# Fitting a minibinder to a DUF535 protein

The target is a DUF535 domain-containing protein from Gammaproteobacteria: MDSGIMLQQLSLILQSSSKITVGPEHRKAKLSPLKYGPVVGRGLYFFMALLNSKDIYRMERDTLSQFKSLIRTHPEAIPSVLWPYQCSSWNISSRVNHLYNHFVTLSELKYEIDCKANRQYVLVDGHQVYPRLRIVIDKNDLFMREGMITLNLFIGHDRVFTIAFSFHKNKQGQVCAIIGAIQGRRMQGITDLYREMTKKTYGIRPRDLMIEVFQILCRLSGVNRIYAVSESHRQHRHPFYCLKDKMSEPSVNYDEVWSDRSGVRCNDAFFELPLKPPRKPLSNIVSKKRSMYRNRYSLLQRLEKEIGSGLIMLGSRIRDNEQHCSTAPSQGLVNHRHINRTDSAISQNPT

The starting design is an 88-residue minibinder: MIRVPRRLLSRSDRALRLADQTPLPPETKRWLRRRLREGWAVAPLPPTPEEGRRFRFVFIRDGWSYGLAIFDEDGMLVLIRPVEVELV

Modelled complex:
Amino acid sequence: MDSGIMLQQLSLILQSSSKITVGPEHRKAKLSPLKYGPVVGRGLYFFMALLNSKDIYRMERDTLSQFKSLIRTHPEAIPSVLWPYQCSSWNISSRVNHLYNHFVTLSELKYEIDCKANRQYVLVDGHQVYPRLRIVIDKNDLFMREGMITLNLFIGHDRVFTIAFSFHKNKQGQVCAIIGAIQGRRMQGITDLYREMTKKTYGIRPRDLMIEVFQILCRLSGVNRIYAVSESHRQHRHPFYCLKDKMSEPSVNYDEVWSDRSGVRCNDAFFELPLKPPRKPLSNIVSKKRSMYRNRYSLLQRLEKEIGSGLIMLGSRIRDNEQHCSTAPSQGLVNHRHINRTDSAISQNPT
Amino acid sequence: MIRVPRRLLSRSDRALRLADQTPLPPETKRWLRRRLREGWAVAPLPPTPEEGRRFRFVFIRDGWSYGLAIFDEDGMLVLIRPVEVELV
Repeated sequence: MDSGIMLQQLSLILQSSSKITVGPEHRKAKLSPLKYGPVVGRGLYFFMALLNSKDIYRMERDTLSQFKSLIRTHPEAIPSVLWPYQCSSWNISSRVNHLYNHFVTLSELKYEIDCKANRQYVLVDGHQVYPRLRIVIDKNDLFMREGMITLNLFIGHDRVFTIAFSFHKNKQGQVCAIIGAIQGRRMQGITDLYREMTKKTYGIRPRDLMIEVFQILCRLSGVNRIYAVSESHRQHRHPFYCLKDKMSEPSVNYDEVWSDRSGVRCNDAFFELPLKPPRKPLSNIVSKKRSMYRNRYSLLQRLEKEIGSGLIMLGSRIRDNEQHCSTAPSQGLVNHRHINRTDSAISQNPT
Repeated sequence: MIRVPRRLLSRSDRALRLADQTPLPPETKRWLRRRLREGWAVAPLPPTPEEGRRFRFVFIRDGWSYGLAIFDEDGMLVLIRPVEVELV
């Protein structure tokens, strides 16, 4: 290794570790190495960077350029480069590529879903049938290992279900969403709250509602394909985050969750979910339940319209791109030529 | 429900003037001008005692879409949500 190249890599590692922000949420996260505070957390980050120094040195030129760009423009993503992120089998070069690709894809989406820390985008603040229901996009550090964006169901002020996800443009130029986690809330009274949610939505389980809302967001945002991490590749299973065998509550098996929602396994790491779940025709539903399913489908259809109105409220990128030059770099970190359609090998990517 | 005087609602840069002539931070002006270019009408809301120095705006578009945007005292956006509005 050239001494000048080694010094550049060391400088890059030191620069990246100095940009790690450790907030109060990290101190409360039981599965994050940053829970031990900023000094210990940065030390662990720096140690992980040293363990990866050979792989950082061996990065292809384009990947290293992406990493430098992330350090400059999205330093909040750097912990996810050096710690395991989203898919437990991804190496550091894959994480750099996926994180960079996420921000590029995000800058090209139809609606501005650019949610920074300390912001909330409330897409729906009360459904006609369920006035306490809210649908919120934010950025939650508790899910930093599973996704760059969180989509949430709230009942009143209580966050009750979350999907953590990121965007990705595959080699064919299709926009994909990748689900890294789906998680309910543990709190006193949550079982009764989930029962209320099921009743108010004409029989939709809260987890199914969370997935339906995510599918709506994807369809309206121009996502072509939805992928979800398998149980064996979720970050909960990675030794870096789980030092002990036992969580206080039983885990939900992600493979069963995705299969129950018409997901089909693509490879060891991922399932693909449909953009629109199949619906039973009302003629195939027993007479006693037909009114409930009619109301359920009507609720979902109205919710889709409400989410659409919420997305319009955030701002349409298509009109903005036509009317003015964006700030530099325009369209974020976009490098359209690096997201081309030369290879469709699905076993290496979630797609 | 938010009550908004019709006289404060505007589709032009006049909507960016606060009643007390407090200058808006540049980031807030830029965000609001973008909404105006997108066809939204904008109205400032008076401050509330609870929110202190935050800037609050309602923005309205054809088809009954109403939004509330709240900015901190440095002019950075902290909340967007739909609202119900009564024009008075």

The site includes a target strand running from Gln120 to Asp125, a helix bearing Ser309, Ile312, Met313 and Leu314, and loops that present the charged Glu112 and Arg119. The binder pairs its fifth strand with the target strand, rests Trp40 and Phe59 against the target helix, and reaches Glu112 from its own first helix.

Every structure and effect on binding described here comes from computation, with no experiment behind it. Each step makes one or two substitutions in the parent, meaning the best design so far.

## The first helix and the fifth strand

Step 1 puts leucine in place of the binder's Arg35, a helix residue that grazes the target's Met313, Leu314 and Gly315. Following this substitution, the design is predicted to bind far more weakly, and the parent stays. The variant cannot be placed reliably on the target. Despite its greasy neighbors, this position may need a polar tip.

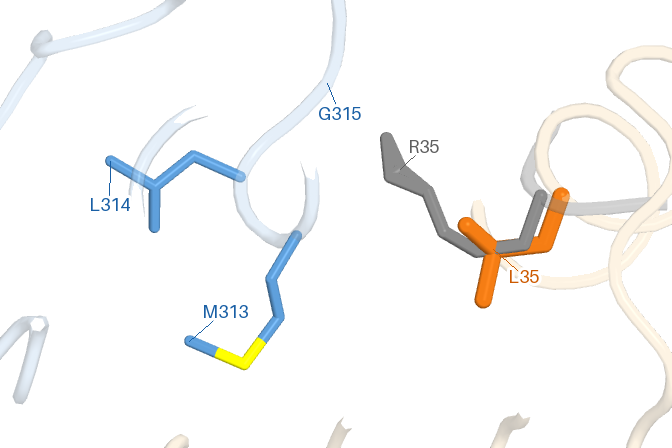
Leucine in place of Arg35, overlaid on the parent's pose, with the old side chain gray, the new one orange and the target's Met313, Leu314 and Gly315 blue. These views use one predicted model apiece and draw its polar contacts as dashes; the description keeps to bonds found in a majority of the models.

Step 2 tries glutamine in place of the same Arg35, plus arginine in place of Leu79, which lies against the target's Gln120. Modelled binding is much looser than the parent's, so both are dropped. No dependable pose emerges, and either substitution could be responsible.

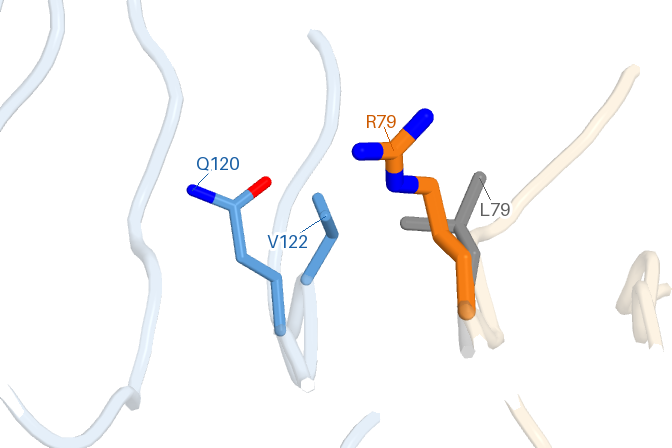
Arginine in place of Leu79, overlaid on the parent's pose beside the target's Gln120 and Val122.

Step 3 puts isoleucine in place of Arg34, which forms a salt bridge with the target's Glu112, and valine in place of Ile80. That isoleucine makes backbone hydrogen bonds with the target's Gln120 and Val122 while nestling among Tyr121, Met313 and Leu314. For this pair, the model expects binding to fall sharply. The pose is uncertain, but losing a charge pair or shortening a well-packed side chain could each be costly.

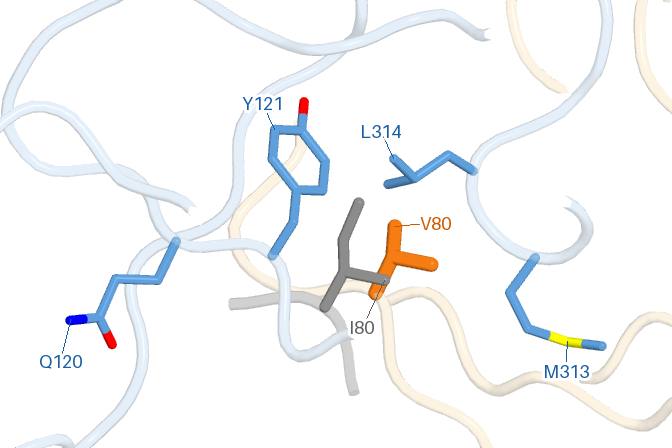
Valine in place of Ile80, with the target's Gln120, Tyr121, Met313 and Leu314.

Step 4 puts aspartate in place of both Glu38 and Arg81. The first brushes the target's Gly315 and Ser316, while the second leans on the target's Val122 and pairs with Asp125. Following these substitutions, predicted binding is far weaker, with no clear docking arrangement. An acid facing Asp125 may be repelled, although its effect is not isolated.

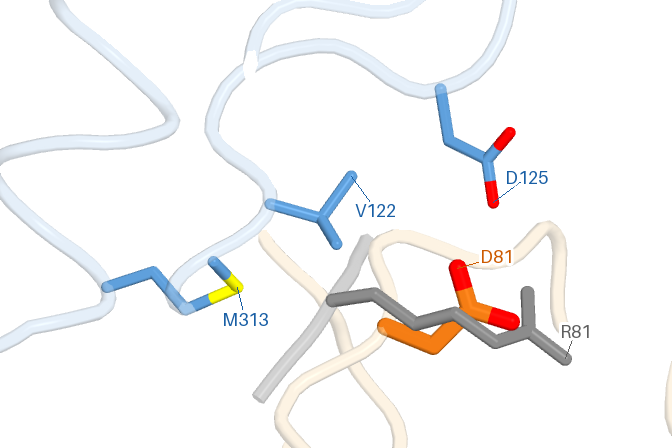
Aspartate in place of Arg81, overlaid on the parent's pose near the target's Val122, Asp125 and Met313.

Step 5 tries valine in place of Arg81, along with serine in place of Arg37, which has a backbone hydrogen bond to the target's Arg319. The computed result is a much looser binder with no trustworthy pose. Both pairs that remove Arg81 fare badly, which suggests its salt bridge matters without proving it.

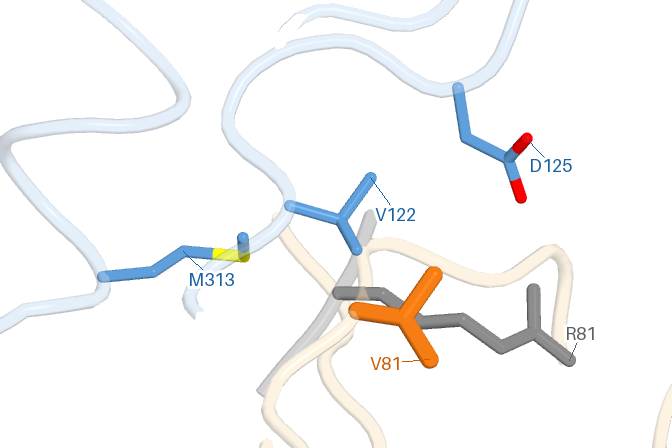
Valine in place of Arg81, with the target's Val122, Asp125 and Met313.

Step 6 puts aspartate in place of Val78, which lightly contacts the target's Asn118, Arg119 and Gln120, and leucine in place of Ile80, between the target's strand and helix. The model expects binding to fall steeply and cannot settle on a complex. Valine and isoleucine branch close to the backbone and favor strands, so replacing them may unsettle the pairing edge.

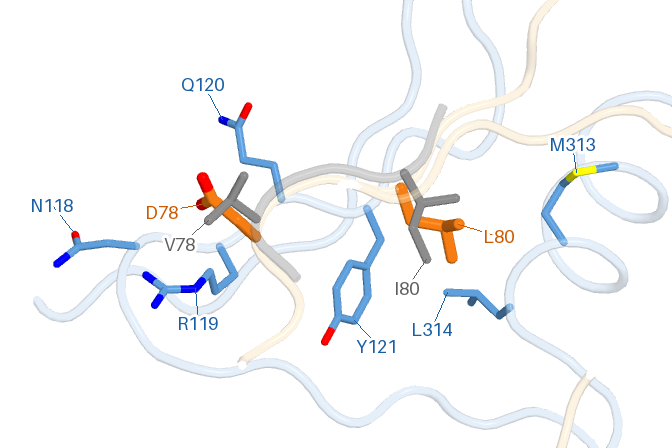
Leucine in place of Ile80 and aspartate in place of Val78, with the target's Asn118, Arg119, Gln120, Tyr121, Met313 and Leu314.

Step 7 puts asparagine in place of Arg34, the partner of the target's Glu112, and tryptophan in place of Gly39, a loop residue with no consistent target contact. This design is predicted to bind far more weakly, and its placement is unresolved. Asparagine cannot keep the salt bridge, and tryptophan may strain a loop shaped around glycine.

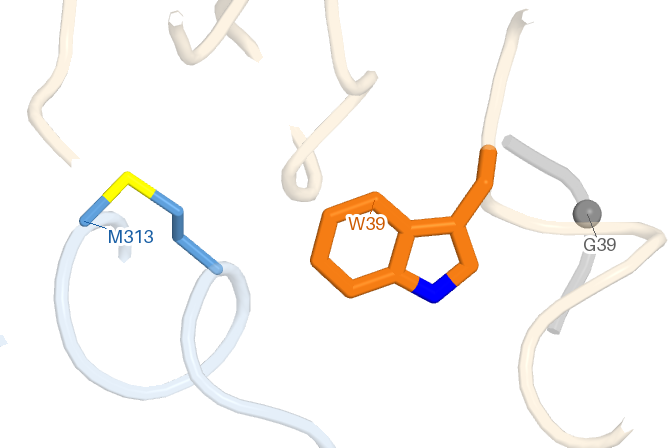
Tryptophan in place of Gly39, overlaid on the parent's pose near the target's Met313.

Step 8 tries methionine in place of Arg35, beside the end of the target helix at Met313 and Leu314. Modelled binding is much looser, with no reliable pose, so the starting design remains the parent. Methionine is long and flexible, which suggests that those qualities cannot stand in for arginine's charged, hydrogen-bonding tip.

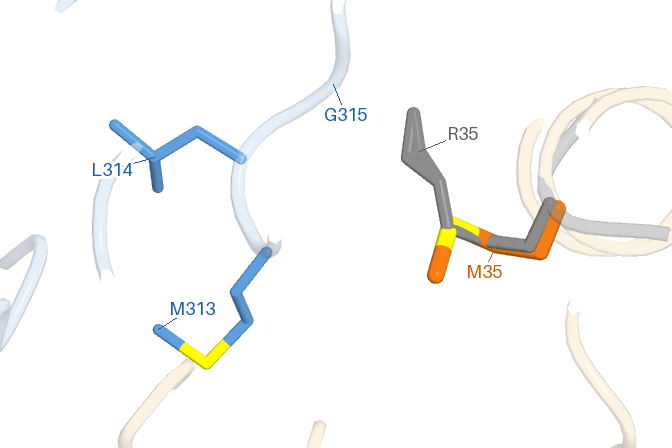
Methionine in place of Arg35, overlaid on the parent's pose beside the target's Met313, Leu314 and Gly315.

## Around the target's helix and charged loops

Step 9 puts alanine in place of Tyr66, a binder loop residue that skims the target's Met313. The model expects binding to rise, and Ala66 is carried forward. Alanine makes the same faint contact, so the contacts do not explain the gain.

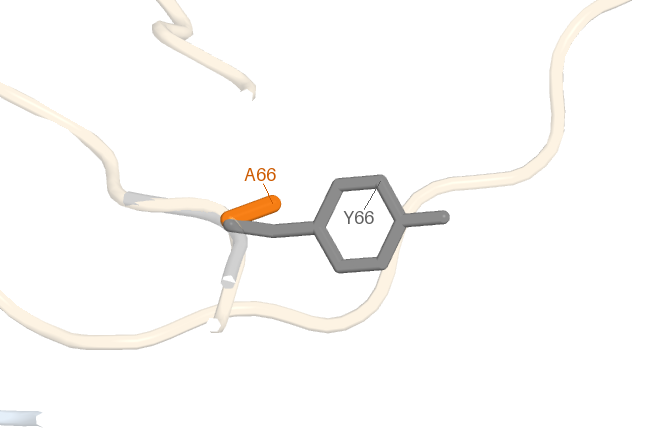
Alanine in place of Tyr66, with no target residue near enough to draw.

Step 10 puts arginine in place of Glu38, near the target's Gly315 and Ser316, and proline in place of Ser65, which just reaches the target's Ser309. Following these substitutions, the design is predicted to bind more strongly and becomes the parent.

Arg38 forms a salt bridge with the target's Glu112, though the binder's Arg34 stops packing against that residue. Pro65 sits against the target's Ser309 and Ile312. Better charge matching and a stiffer, closer-fitting loop are both plausible contributors, and this step cannot separate them.

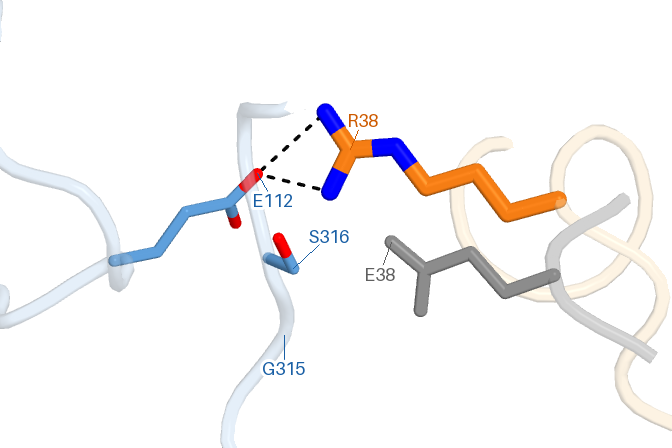
Arginine in place of Glu38, with the target's Glu112, Gly315 and Ser316.

Step 11 tries asparagine in place of Trp64, a loop residue resting on the target's Ile312, and tryptophan in place of Leu79, against the target's Gln120. The variant is computed to be looser than the parent and is set aside. Both contacts survive, so they offer little explanation. Polar asparagine may be a poor partner for Ile312, or tryptophan may fit awkwardly on the strand.

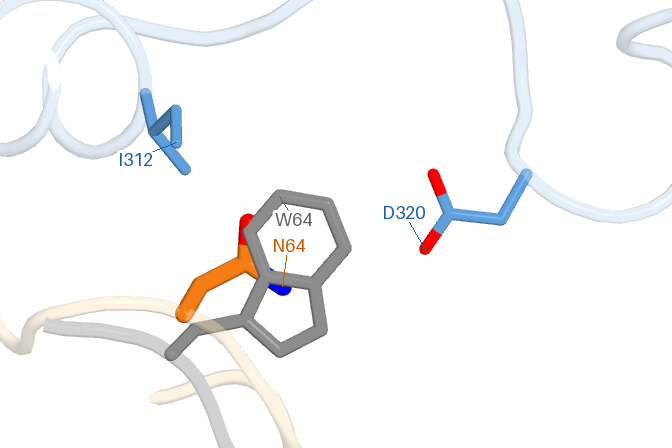
Asparagine in place of Trp64, with the target's Ile312 and Asp320.

Step 12 puts leucine in place of that same Trp64, and glutamate in place of Met76, a loop residue grazing the target's Arg119. For this pair, the model expects binding to rise, and both are kept. Leu64 still covers Ile312, while Glu76 forms a salt bridge with Arg119. The new charge pair is an appealing explanation, but a more compact hydrophobic residue at 64 may also help.

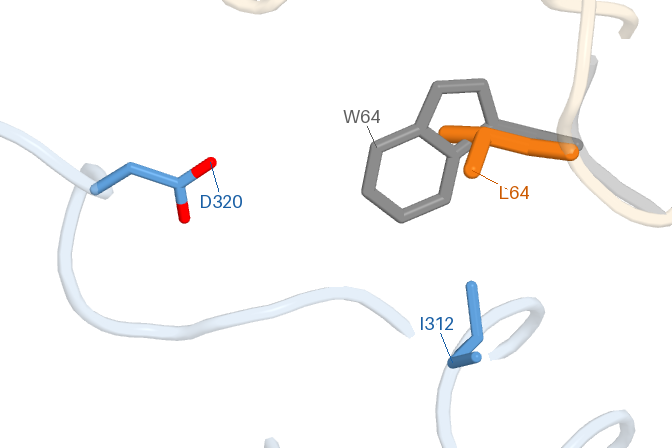
Leucine in place of Trp64, with the target's Ile312 and Asp320.

Step 13 puts tyrosine in place of Leu64 and glycine in place of Leu79, which contact the target's Ile312 and Gln120 respectively. The design is predicted to bind about as strongly as before, so the parent stays. Tyr64 keeps the Ile312 contact, while Gly79 hardly reaches Gln120. Unless opposing effects cancel, the side chain at 79 seems to add little.

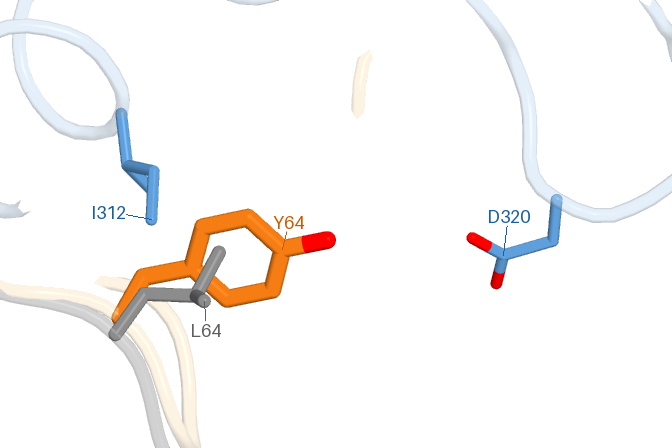
Tyrosine in place of Leu64, with the target's Ile312 and Asp320.

## Near the target's Met313 and Arg119

Step 14 tries tyrosine in place of Gly67, a fourth-strand residue in faint contact with the target's Met313. It also puts phenylalanine in place of Leu77, which lies against the target's Arg119 and makes a backbone hydrogen bond to it. Modelled binding is far looser than the parent's, and neither is kept.

Tyr67 hydrogen-bonds to the backbone of the target's Ser309 and Gly310 and presses on Gly310 and Met313. Phe77 touches the target's Arg119 and Tyr121 but loses the hydrogen bond. Elsewhere, the binder's Arg35 and Leu64 gain packing, while Pro65, Ile80 and Pro82 lose theirs against the target's Ile312, Leu314 and Met313 respectively. The added bulk probably shifts the binder, trading well-fitted contacts for poorer ones.

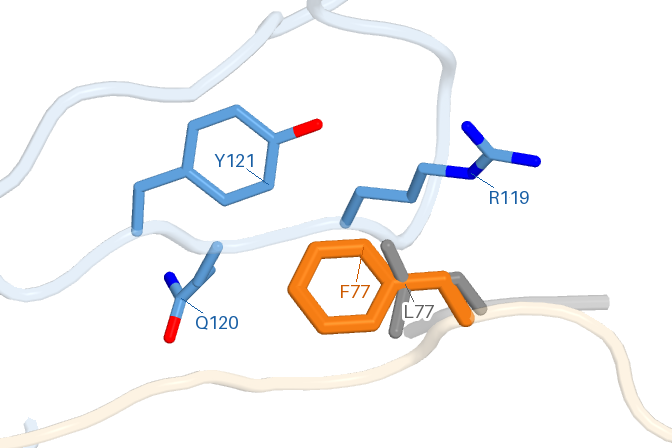
Phenylalanine in place of Leu77, with the target's Arg119, Gln120 and Tyr121.

Step 15 puts glutamate in place of Arg35, which in this parent hydrogen-bonds to the backbone of the target's Met313 and Leu314. The model expects binding to fall sharply, so arginine stays. Glu35 makes no lasting target contact. The end of a helix exposes carbonyl oxygens that suit a positive hydrogen-bond donor, which could explain why leucine, methionine and glutamate all fare badly here. The variant with neutral glutamine agrees, although it carries a second substitution.

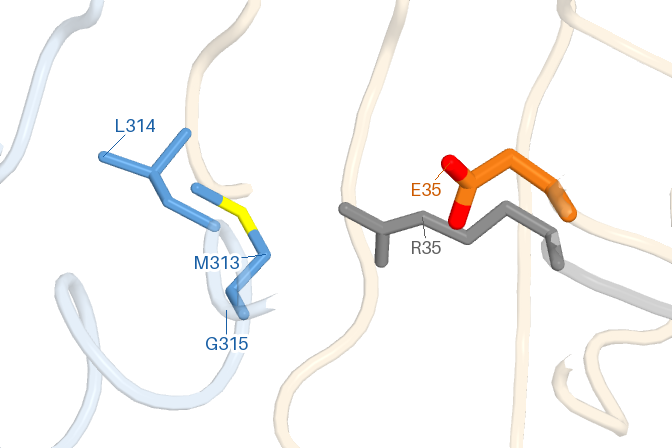
Glutamate in place of Arg35, with the target's Met313, Leu314 and Gly315.

## The whole interface

The best design overall comes from step 12: MIRVPRRLLSRSDRALRLADQTPLPPETKRWLRRRLRRGWAVAPLPPTPEEGRRFRFVFIRDGLPAGLAIFDEDGELVLIRPVEVELV

It carries Arg38, Leu64, Pro65, Ala66 and Glu76. Its interface is modelled with confidence, and its predicted binding is far stronger than the starting design's.

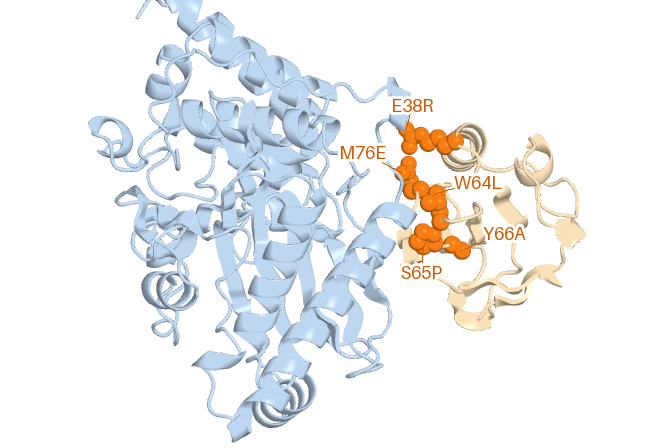
The whole final complex, with the target pale blue, the binder pale orange and the side chains that differ from the start as orange spheres.

The predictions favor a binder that pairs with the target strand through the backbones of Val78 and Ile80, and surrounds the target's Met313 with nonpolar Phe59, Ile80 and Pro82. Against the target's Ile312, they favor a hydrophobic residue at 64 and proline at 65, followed by a small alanine at 66.

Around that core, the favored design matches charges: Arg34 and Arg38 face the target's Glu112, Glu76 faces its Arg119, and Arg81 faces its Asp125. Support for these comes from paired substitutions, whereas single substitutions support keeping Arg35 at the end of the target helix. The predictions argue against replacing that arginine and, less directly, against removing salt bridges, disturbing the branched residues at 78 and 80, or adding aromatic bulk at 67 and 77 together.